Interviewer: The target is a Cyanovirin-N domain-containing protein from Mortierella: MSGNFSQTSNRITLVDGHILSAHCRKANGEWNESKIDLNDFIGNEDGSFEWNGVNFSQTARDTSLLLGDEAKIVADLQSRDQHLKKSTLNLDERITNVDGRLVFGEF

The starting nanobody, numbered sequentially, is: EVQLQASGGGLVQAGGSLRLSCAASRSLSDFPLMGWYRQAPGKQRELVASIFSKGYTNYPDSVKGRFAISRDNAENTVYLQMNSLKPEDTAVYYCNTRDPWNEKFWGQGTQVTVSS

A model of the two together, with the target as the first chain:
């Protein structure tokens, strides 16, 4: 099952509003600090997060993590009509810990 | 702001292969995300492959292992290699790009028909 990086990672943080950083558990039980730039594969579609997109942070405000059973990001995203819309995206949908490294992938 | 010209469609027997091309009127370096979509009659348009500037590729399960997206920056062209084709792959195929602001640009479609 792909995704679910947060189930095997700790110290999950968001740097500069778009860089996901976590300490990810390797298959051998050791931990590795890994970072992935969410701008590489997350976009803003008319005020909503979308996976198959890019550079969401250019039109986002107040981006933050919501950490619970799953790791989510929340931001106010600018829509095409120039209004800010609050949007949430579950990062565990497409981000996986592969032997201590954060990986984006289609599922 | 960019013109995309898709080509390479046609009629092919099941199990065959086709290679689609999408020529761009501008440098591919301007477009961090490129992709191929398809739409069969009566169905919604669906993603079949995407390629990101950092080299990530993305495929739905229905085509994973059979389709491969690639790009040639020197020719300003994105390719879709389609192998082991099935009748359910019959659709109009469209190429698409996203600029750095996540704005979408679509090409004209090319018909792929797979006979049994």
């Amino acid at each position: 099952m792909s995704g679910n990086f947060s189930q095997t990672s700790n110290r999950i943080t968001l740097v500069d509003g778009h860089i996901l950083s976590a300490h990810c558990r390797k298959a051998n039980g050791e931990w590795n600090e890994s970072k992935i730039d969410l701008n590489d594969f997350i976009g803003n579609e008319d005020g909503s997060f979308e996976w198959n997109g890019v550079n969401f942070s250019q039109t986002a405000r107040d981006t933050s993590l919501l950490l619970g059973d799953e790791a989510k990001i929340v931001a106010d995203l600018q829509s095409r009509d120039q209004h800010l819309k609050k949007s949430t995206l579950n990062l565990d949908e497409r981000i996986t810990n592969v032997d201590g490294r954060l990986v984006f992938g289609e599922f | 702001e960019v013109q995309l010209q898709a080509s390479g469609g046609g009629l092919v027997q099941a199990g065959g292969s086709l290679r689609l091309s999408c020529a761009a009127s501008r440098s591919l370096s301007d477009f961090p995300l490129m992709g191929w979509y398809r739409q069969a009659p009566g169905k919604q348009r669906e993603l079949v492959a995407s390629i990101f500037s950092k080299g990530y590729t993305n495929y739905p399960d229905s085509v994973k292992g059979r389709f491969a997206i690639s790009r040639d920056n020197a020719e300003n062209t994105v390719y879709l290699q389609m192998n082991s084709l099935k009748p359910e792959d019959t659709a109009v195929y469209y190429c698409n790009t996203r600029d750095p602001w996540n704005e979408k640009f679509w090409g004209q479609g090319t018909q792929v028909t797979v006979s049994s």

Designer: All structures and binding changes here are computed predictions, not measurements.

Interviewer: Round one mutates the binder's F to W at position 52 and N to W at 58, in CDR2, and K to R at 104, in CDR3. F52 packs against target F41 and F104, N58 grazes the R94 area, and K104 pairs with target E45. What is the impact?

Designer: Predicted binding strengthens, making this the reference, our best so far. W52 keeps its packing and hydrogen-bonds to the target backbone at D40 and G53. W58 rests against R94, and R104 reaches both E45 and E50. Broader side chains probably help, though the credit is shared.

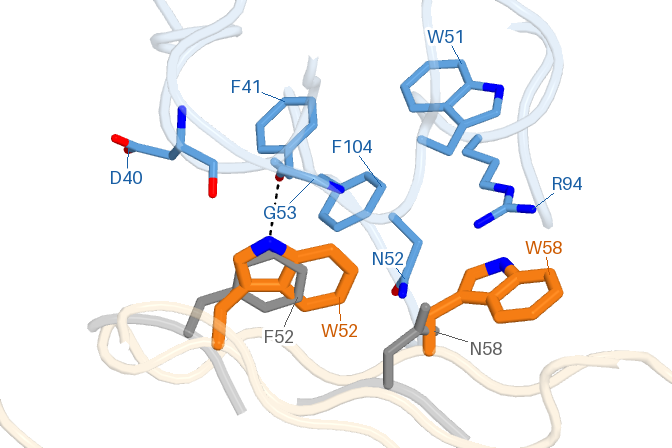
F to W at 52 and N to W at 58 near target F41, R94 and F104, with old side chains gray, new ones orange and target residues blue. Dashes in these pictures mark polar contacts in a single prediction; the discussion ignores those that don't recur across predictions.

Interviewer: Next come L to G at position 33, S to R at 50, W to E at 52 and D to R at 99. L33, in CDR1, contacts target N52 and G53, S50 hydrogen-bonds to N52, W52 covers the phenylalanines, and D99 skims V54. Is this a better binder?

Designer: No, it is predicted far worse, with no dependable pose. Glycine removes packing, and glutamate probably suits the aromatic patch poorly.

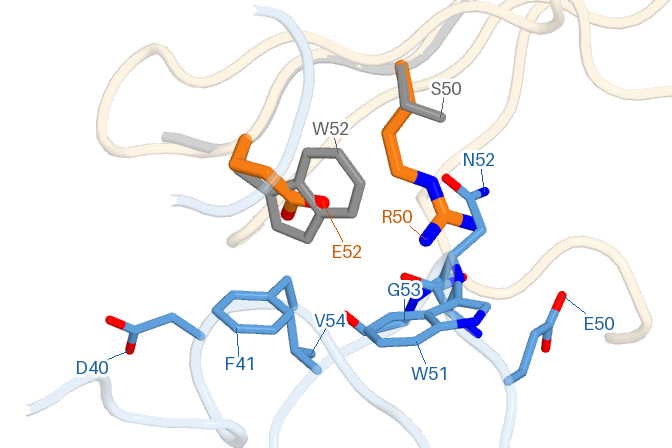
W to E at 52 and S to R at 50, overlaid on the reference pose near target F41 and N52.

Interviewer: Take L to F at position 33, S to N at 50 and Y to N at 59. The first two meet target N52, while Y59 brushes E106. Tighter, looser or the same?

Designer: Much looser in the model, which cannot place it reliably. Two larger side chains may crowd N52.

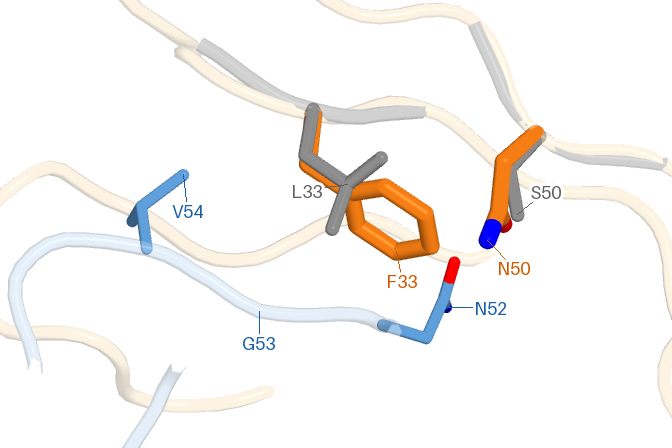
L to F at 33 and S to N at 50, overlaid on the reference pose near target N52 and G53.

Interviewer: Now W to F at position 52, W to N at 58 and W to G at 101. These tryptophans meet the target's phenylalanines, R94 and, faintly, Q58, respectively. Good or bad?

Designer: Very bad, by prediction, and the docking is uncertain. Two mutations merely restore starting residues, so glycine may be loosening CDR3, but nothing isolates it.

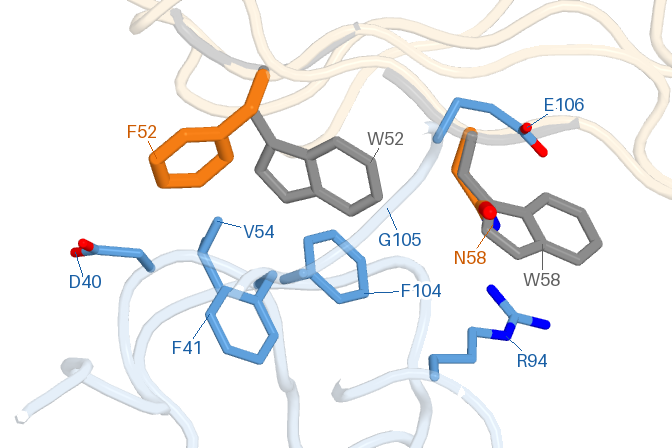
W to F at 52 and W to N at 58, overlaid on the reference pose near target F41 and R94.

Interviewer: What is the effect of W to L at position 52 and W to N at 58, which rest on the target's phenylalanines and R94?

Designer: Predicted binding falls sharply, without a trustworthy pose. Losing both flat rings probably leaves too little packing surface.

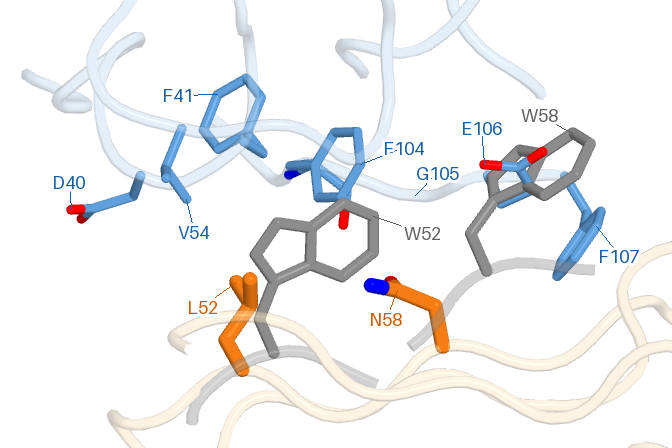
W to L at 52 and W to N at 58 near target F41 and F104.

Interviewer: Consider Y to T at position 59 and R to P at 104. Y59 hardly reaches target E106, and R104 bridges to E45 and E50. Does the variant bind better?

Designer: Yes, it is predicted better and becomes the reference. T59 hydrogen-bonds to E106 through both backbone and side chain. P104 makes no lasting contact, and the binder loses salt bridges from K64 to E106 and R98 to E50. The short hydroxyl side chain plausibly outweighs those losses.

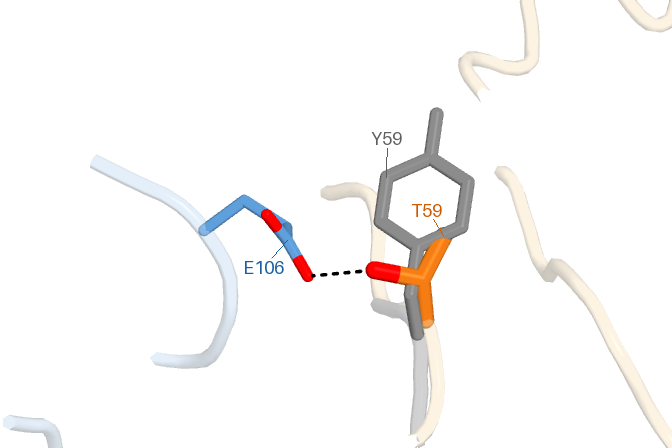
Y to T at 59 beside target E106.

Interviewer: Then S to R at position 50, K to T at 54 and N to D at 102. S50 bonds to target N52, K54 pairs with D40, and N102 bonds to V54's backbone. Your verdict?

Designer: Far looser, as modelled, with no clear placement. Arginine may not fit, and the other mutations make the binder less positive against an acidic surface.

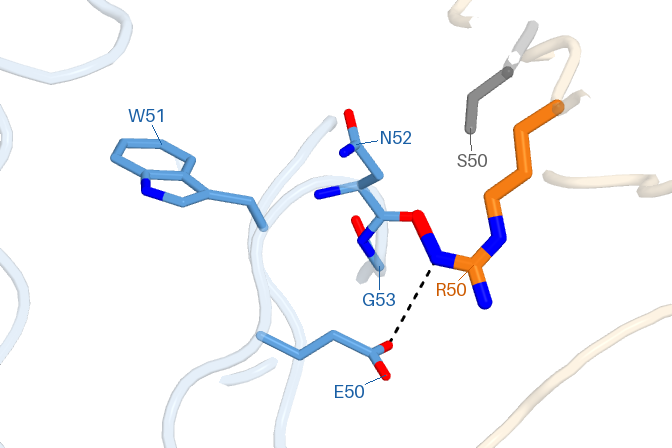
S to R at 50 near target E50 and N52.

Interviewer: How about T to V at position 59, R to M at 98, D to F at 99 and P to F at 100? In order, they bond to target E106, pair with E45, graze V54 and make a backbone bond to N55. Helpful or harmful?

Designer: Predicted very harmful, and no convincing complex emerges. Valine lacks the hydroxyl and methionine the charge, so greasy replacements probably mismatch these polar partners.

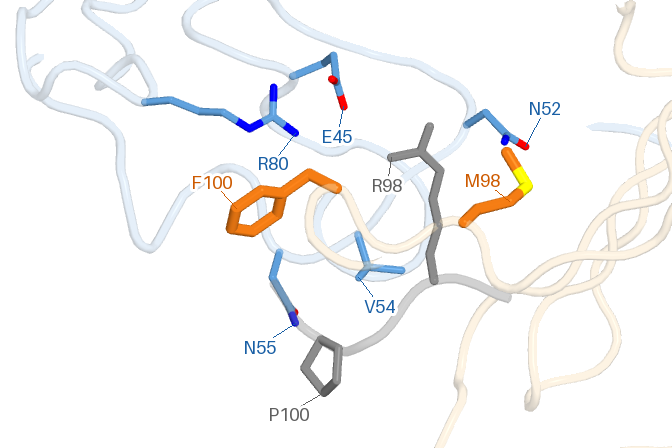
P to F at 100 and R to M at 98, overlaid on the reference pose near target E45 and N55.

Interviewer: Next are W to F at position 52, T to Y at 57, E to Q at 103 and P to R at 104. W52 packs and bonds around target F41, T57 bonds backbone to backbone with E106, E103 brushes R80, and P104 has no stable partner. What happens?

Designer: Predicted binding increases, and this becomes the reference. F52 keeps the aromatic packing, so tryptophan's hydrogen bonds look dispensable. Y57 retains the backbone bond and also packs against E106, while Q103 makes no regular contact. R104 and R98 both pair with E45 and E50, and K64 regains E106. Charge matching and added packing are plausible contributors.

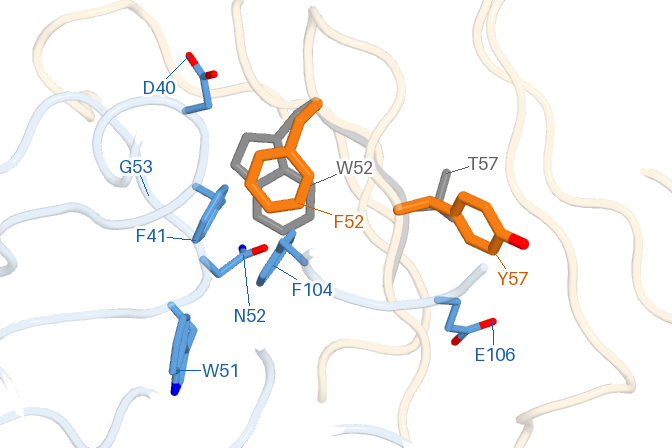
W to F at 52 and T to Y at 57 near target F41, F104 and E106.

Interviewer: Now L to Y at position 33, Y to E at 57 and R to F at 104, giving up residues that meet target N52, E106 and the E45 and E50 pair. Is it an improvement?

Designer: No, the prediction is far worse, and the pose is unresolved. E57 may repel E106, and phenylalanine cannot form salt bridges.

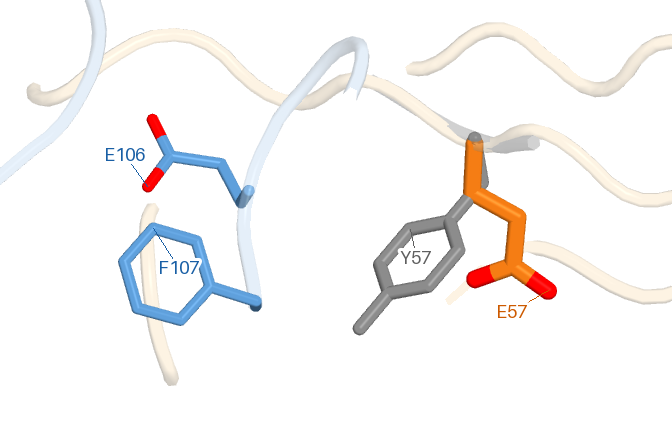
Y to E at 57 near target E106 and F107.

Interviewer: Take T to Y at position 59 and N to S at 102, which hydrogen-bond to target E106 and V54's backbone. Tighter, looser or unchanged?

Designer: Looser, the model predicts. S102 preserves its bond, but Y59 only packs against E106. That points to threonine's lost hydrogen bonds as the likelier cause.

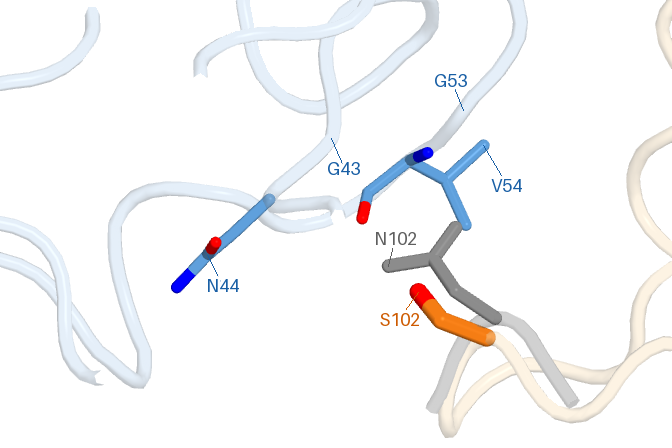
N to S at 102 near target N44 and V54.

Interviewer: Then F to H at position 52, Y to W at 57, W to D at 101 and N to T at 102. They currently meet the target's phenylalanines, E106, Q58 (lightly) and V54. Good or bad?

Designer: Very bad in the prediction, with no credible pose. Polar histidine may suit the phenylalanines poorly, but four mutations obscure the cause.

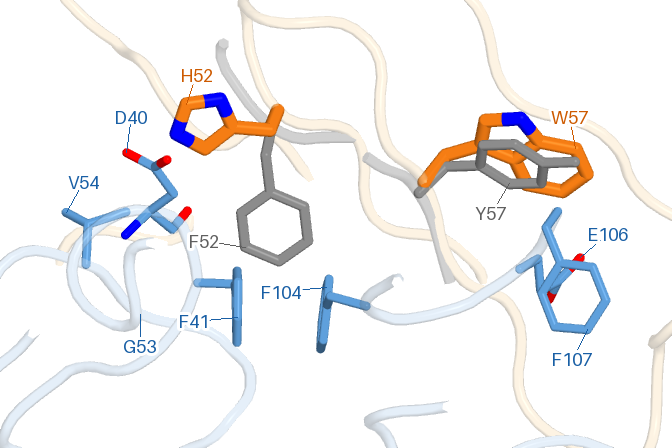
Y to W at 57 and F to H at 52, overlaid on the reference pose near target F41 and E106.

Interviewer: What is the impact of Y to K at position 57, W to D at 58 and W to V at 101? Y57 holds target E106, W58 lies against R94, and W101 skims Q58.

Designer: Predicted binding drops steeply. D58 forms a salt bridge with R94 and bonds to N52, but K57 scarcely reaches E106, and V101 remains peripheral. The binder's framework residues Y37 and L47 lose N52, and T59 loses its backbone bond. The new charge pair apparently cannot replace that network.

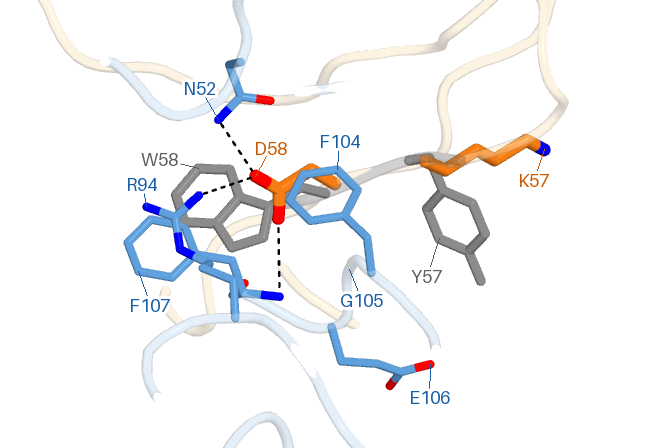
W to D at 58 and Y to K at 57 near target N52, R94 and E106.

Interviewer: Consider L to S at position 33, S to K at 50, R to M at 98 and N to K at 102. The first three all engage target N52, R98 also pairs with E45 and E50, and N102 bonds to V54. A better binder?

Designer: No, predicted far worse, with no reliable docking. Disturbing three partners of N52 together probably dismantles the interface's center.

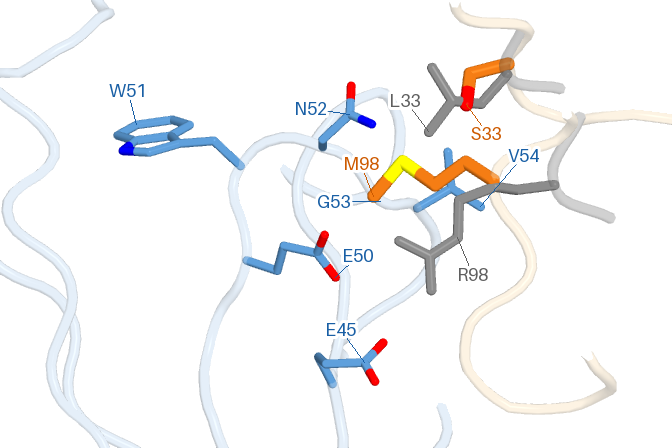
R to M at 98 and L to S at 33, overlaid on the reference pose near target E50 and N52.

Interviewer: Now P to R at position 32 and W to N at 58, which pack against target V54 and R94. What is the verdict?

Designer: Much looser, by prediction, although R32 gains salt bridges to D37 and D40 and bonds to N39 and N55. N58 makes only glancing contact, and Y37 and L47 again lose N52. Both rounds with that loss replace W58, suggesting it helps seat the framework here.

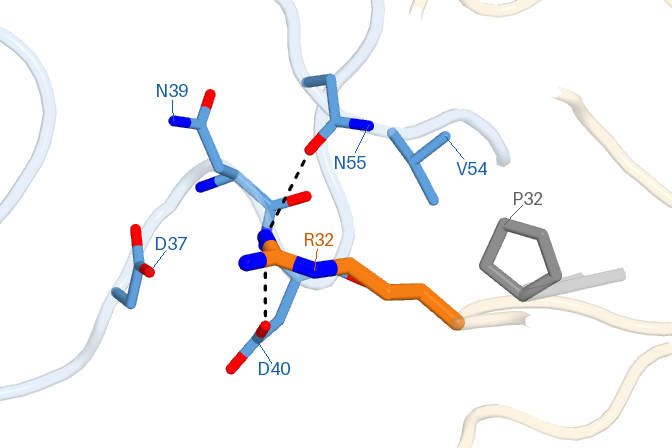
P to R at 32 near target D37, N39 and D40.

Interviewer: How about L to S at position 33, Y to G at 57 and N to E at 102, whose present partners include target N52, E106 and V54? Good or bad?

Designer: Predicted very bad, and the placement is doubtful. Two packing side chains shrink, and glutamate adds charge that this acidic face may repel.

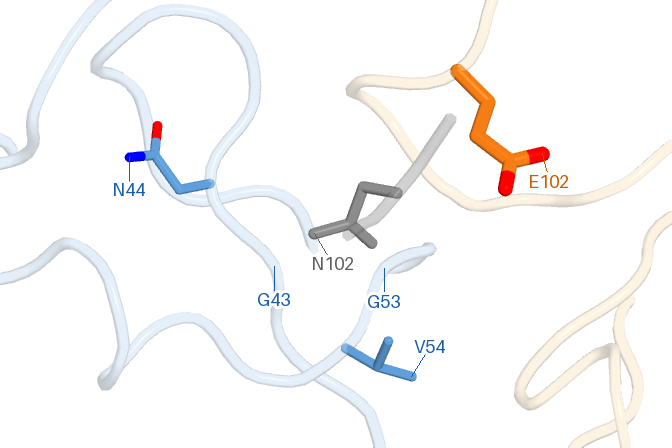
N to E at 102, overlaid on the reference pose near target N44 and V54.

Interviewer: What comes of F to H at position 52 and T to Y at 59? F52 covers target F41 and F104, and T59 bonds to E106.

Designer: Predicted binding decreases greatly. H52 leaves the phenylalanines for D40, and Y59 only grazes E106. The binder's Y56 loses I36 and F104, and Y57 loses its backbone bond. The earlier variant with Y59 suffers less, which suggests histidine adds to the damage.

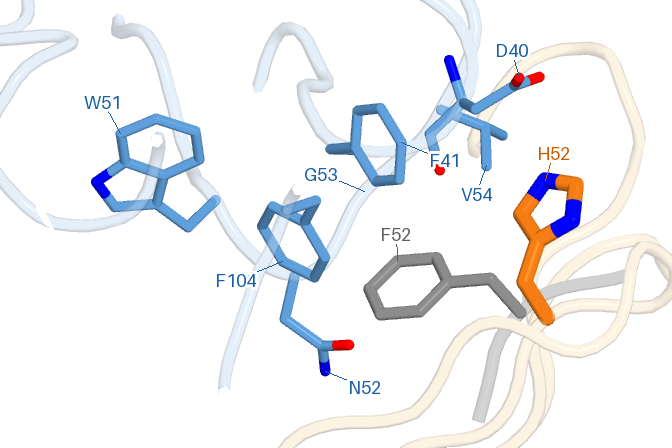
F to H at 52 near target D40, F41 and F104.

Interviewer: Which design is best overall?

Designer: The round nine reference, predicted to bind far better than the start, with a confidently modelled interface. It carries T to Y at position 57, N to W at 58, Y to T at 59, E to Q at 103 and K to R at 104: EVQLQASGGGLVQAGGSLRLSCAASRSLSDFPLMGWYRQAPGKQRELVASIFSKGYYWTPDSVKGRFAISRDNAENTVYLQMNSLKPEDTAVYYCNTRDPWNQRFWGQGTQVTVSS

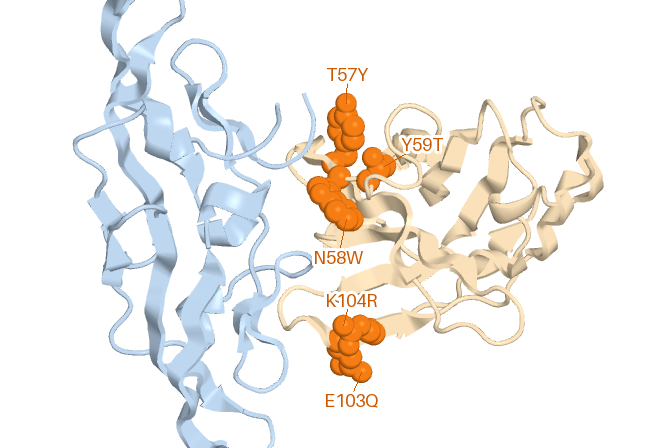
The final complex, with the target pale blue, the binder pale orange and side chains differing from the start as orange spheres.

Interviewer: What does this target want from a binder?

Designer: The predictions favor surrounding target N52 with the binder's L33, Y37, L47 and small S50, and covering target F41 and F104 with aromatics: F or W at 52, alongside Y56. They favor W58 against R94, and Y57 and hydroxyl-bearing T59 along E106. Positive residues match the target's acids: K54 for D40, K64 for E106, and R98 and R104 for E45 and E50. The binder's P32, P100 and N102 hold target V54 and N55.

They disfavor bulk at 50, polar replacements at 52, added negative charge, and trading established packing for new salt bridges. Since every round combines mutations, each single-position preference remains an inference.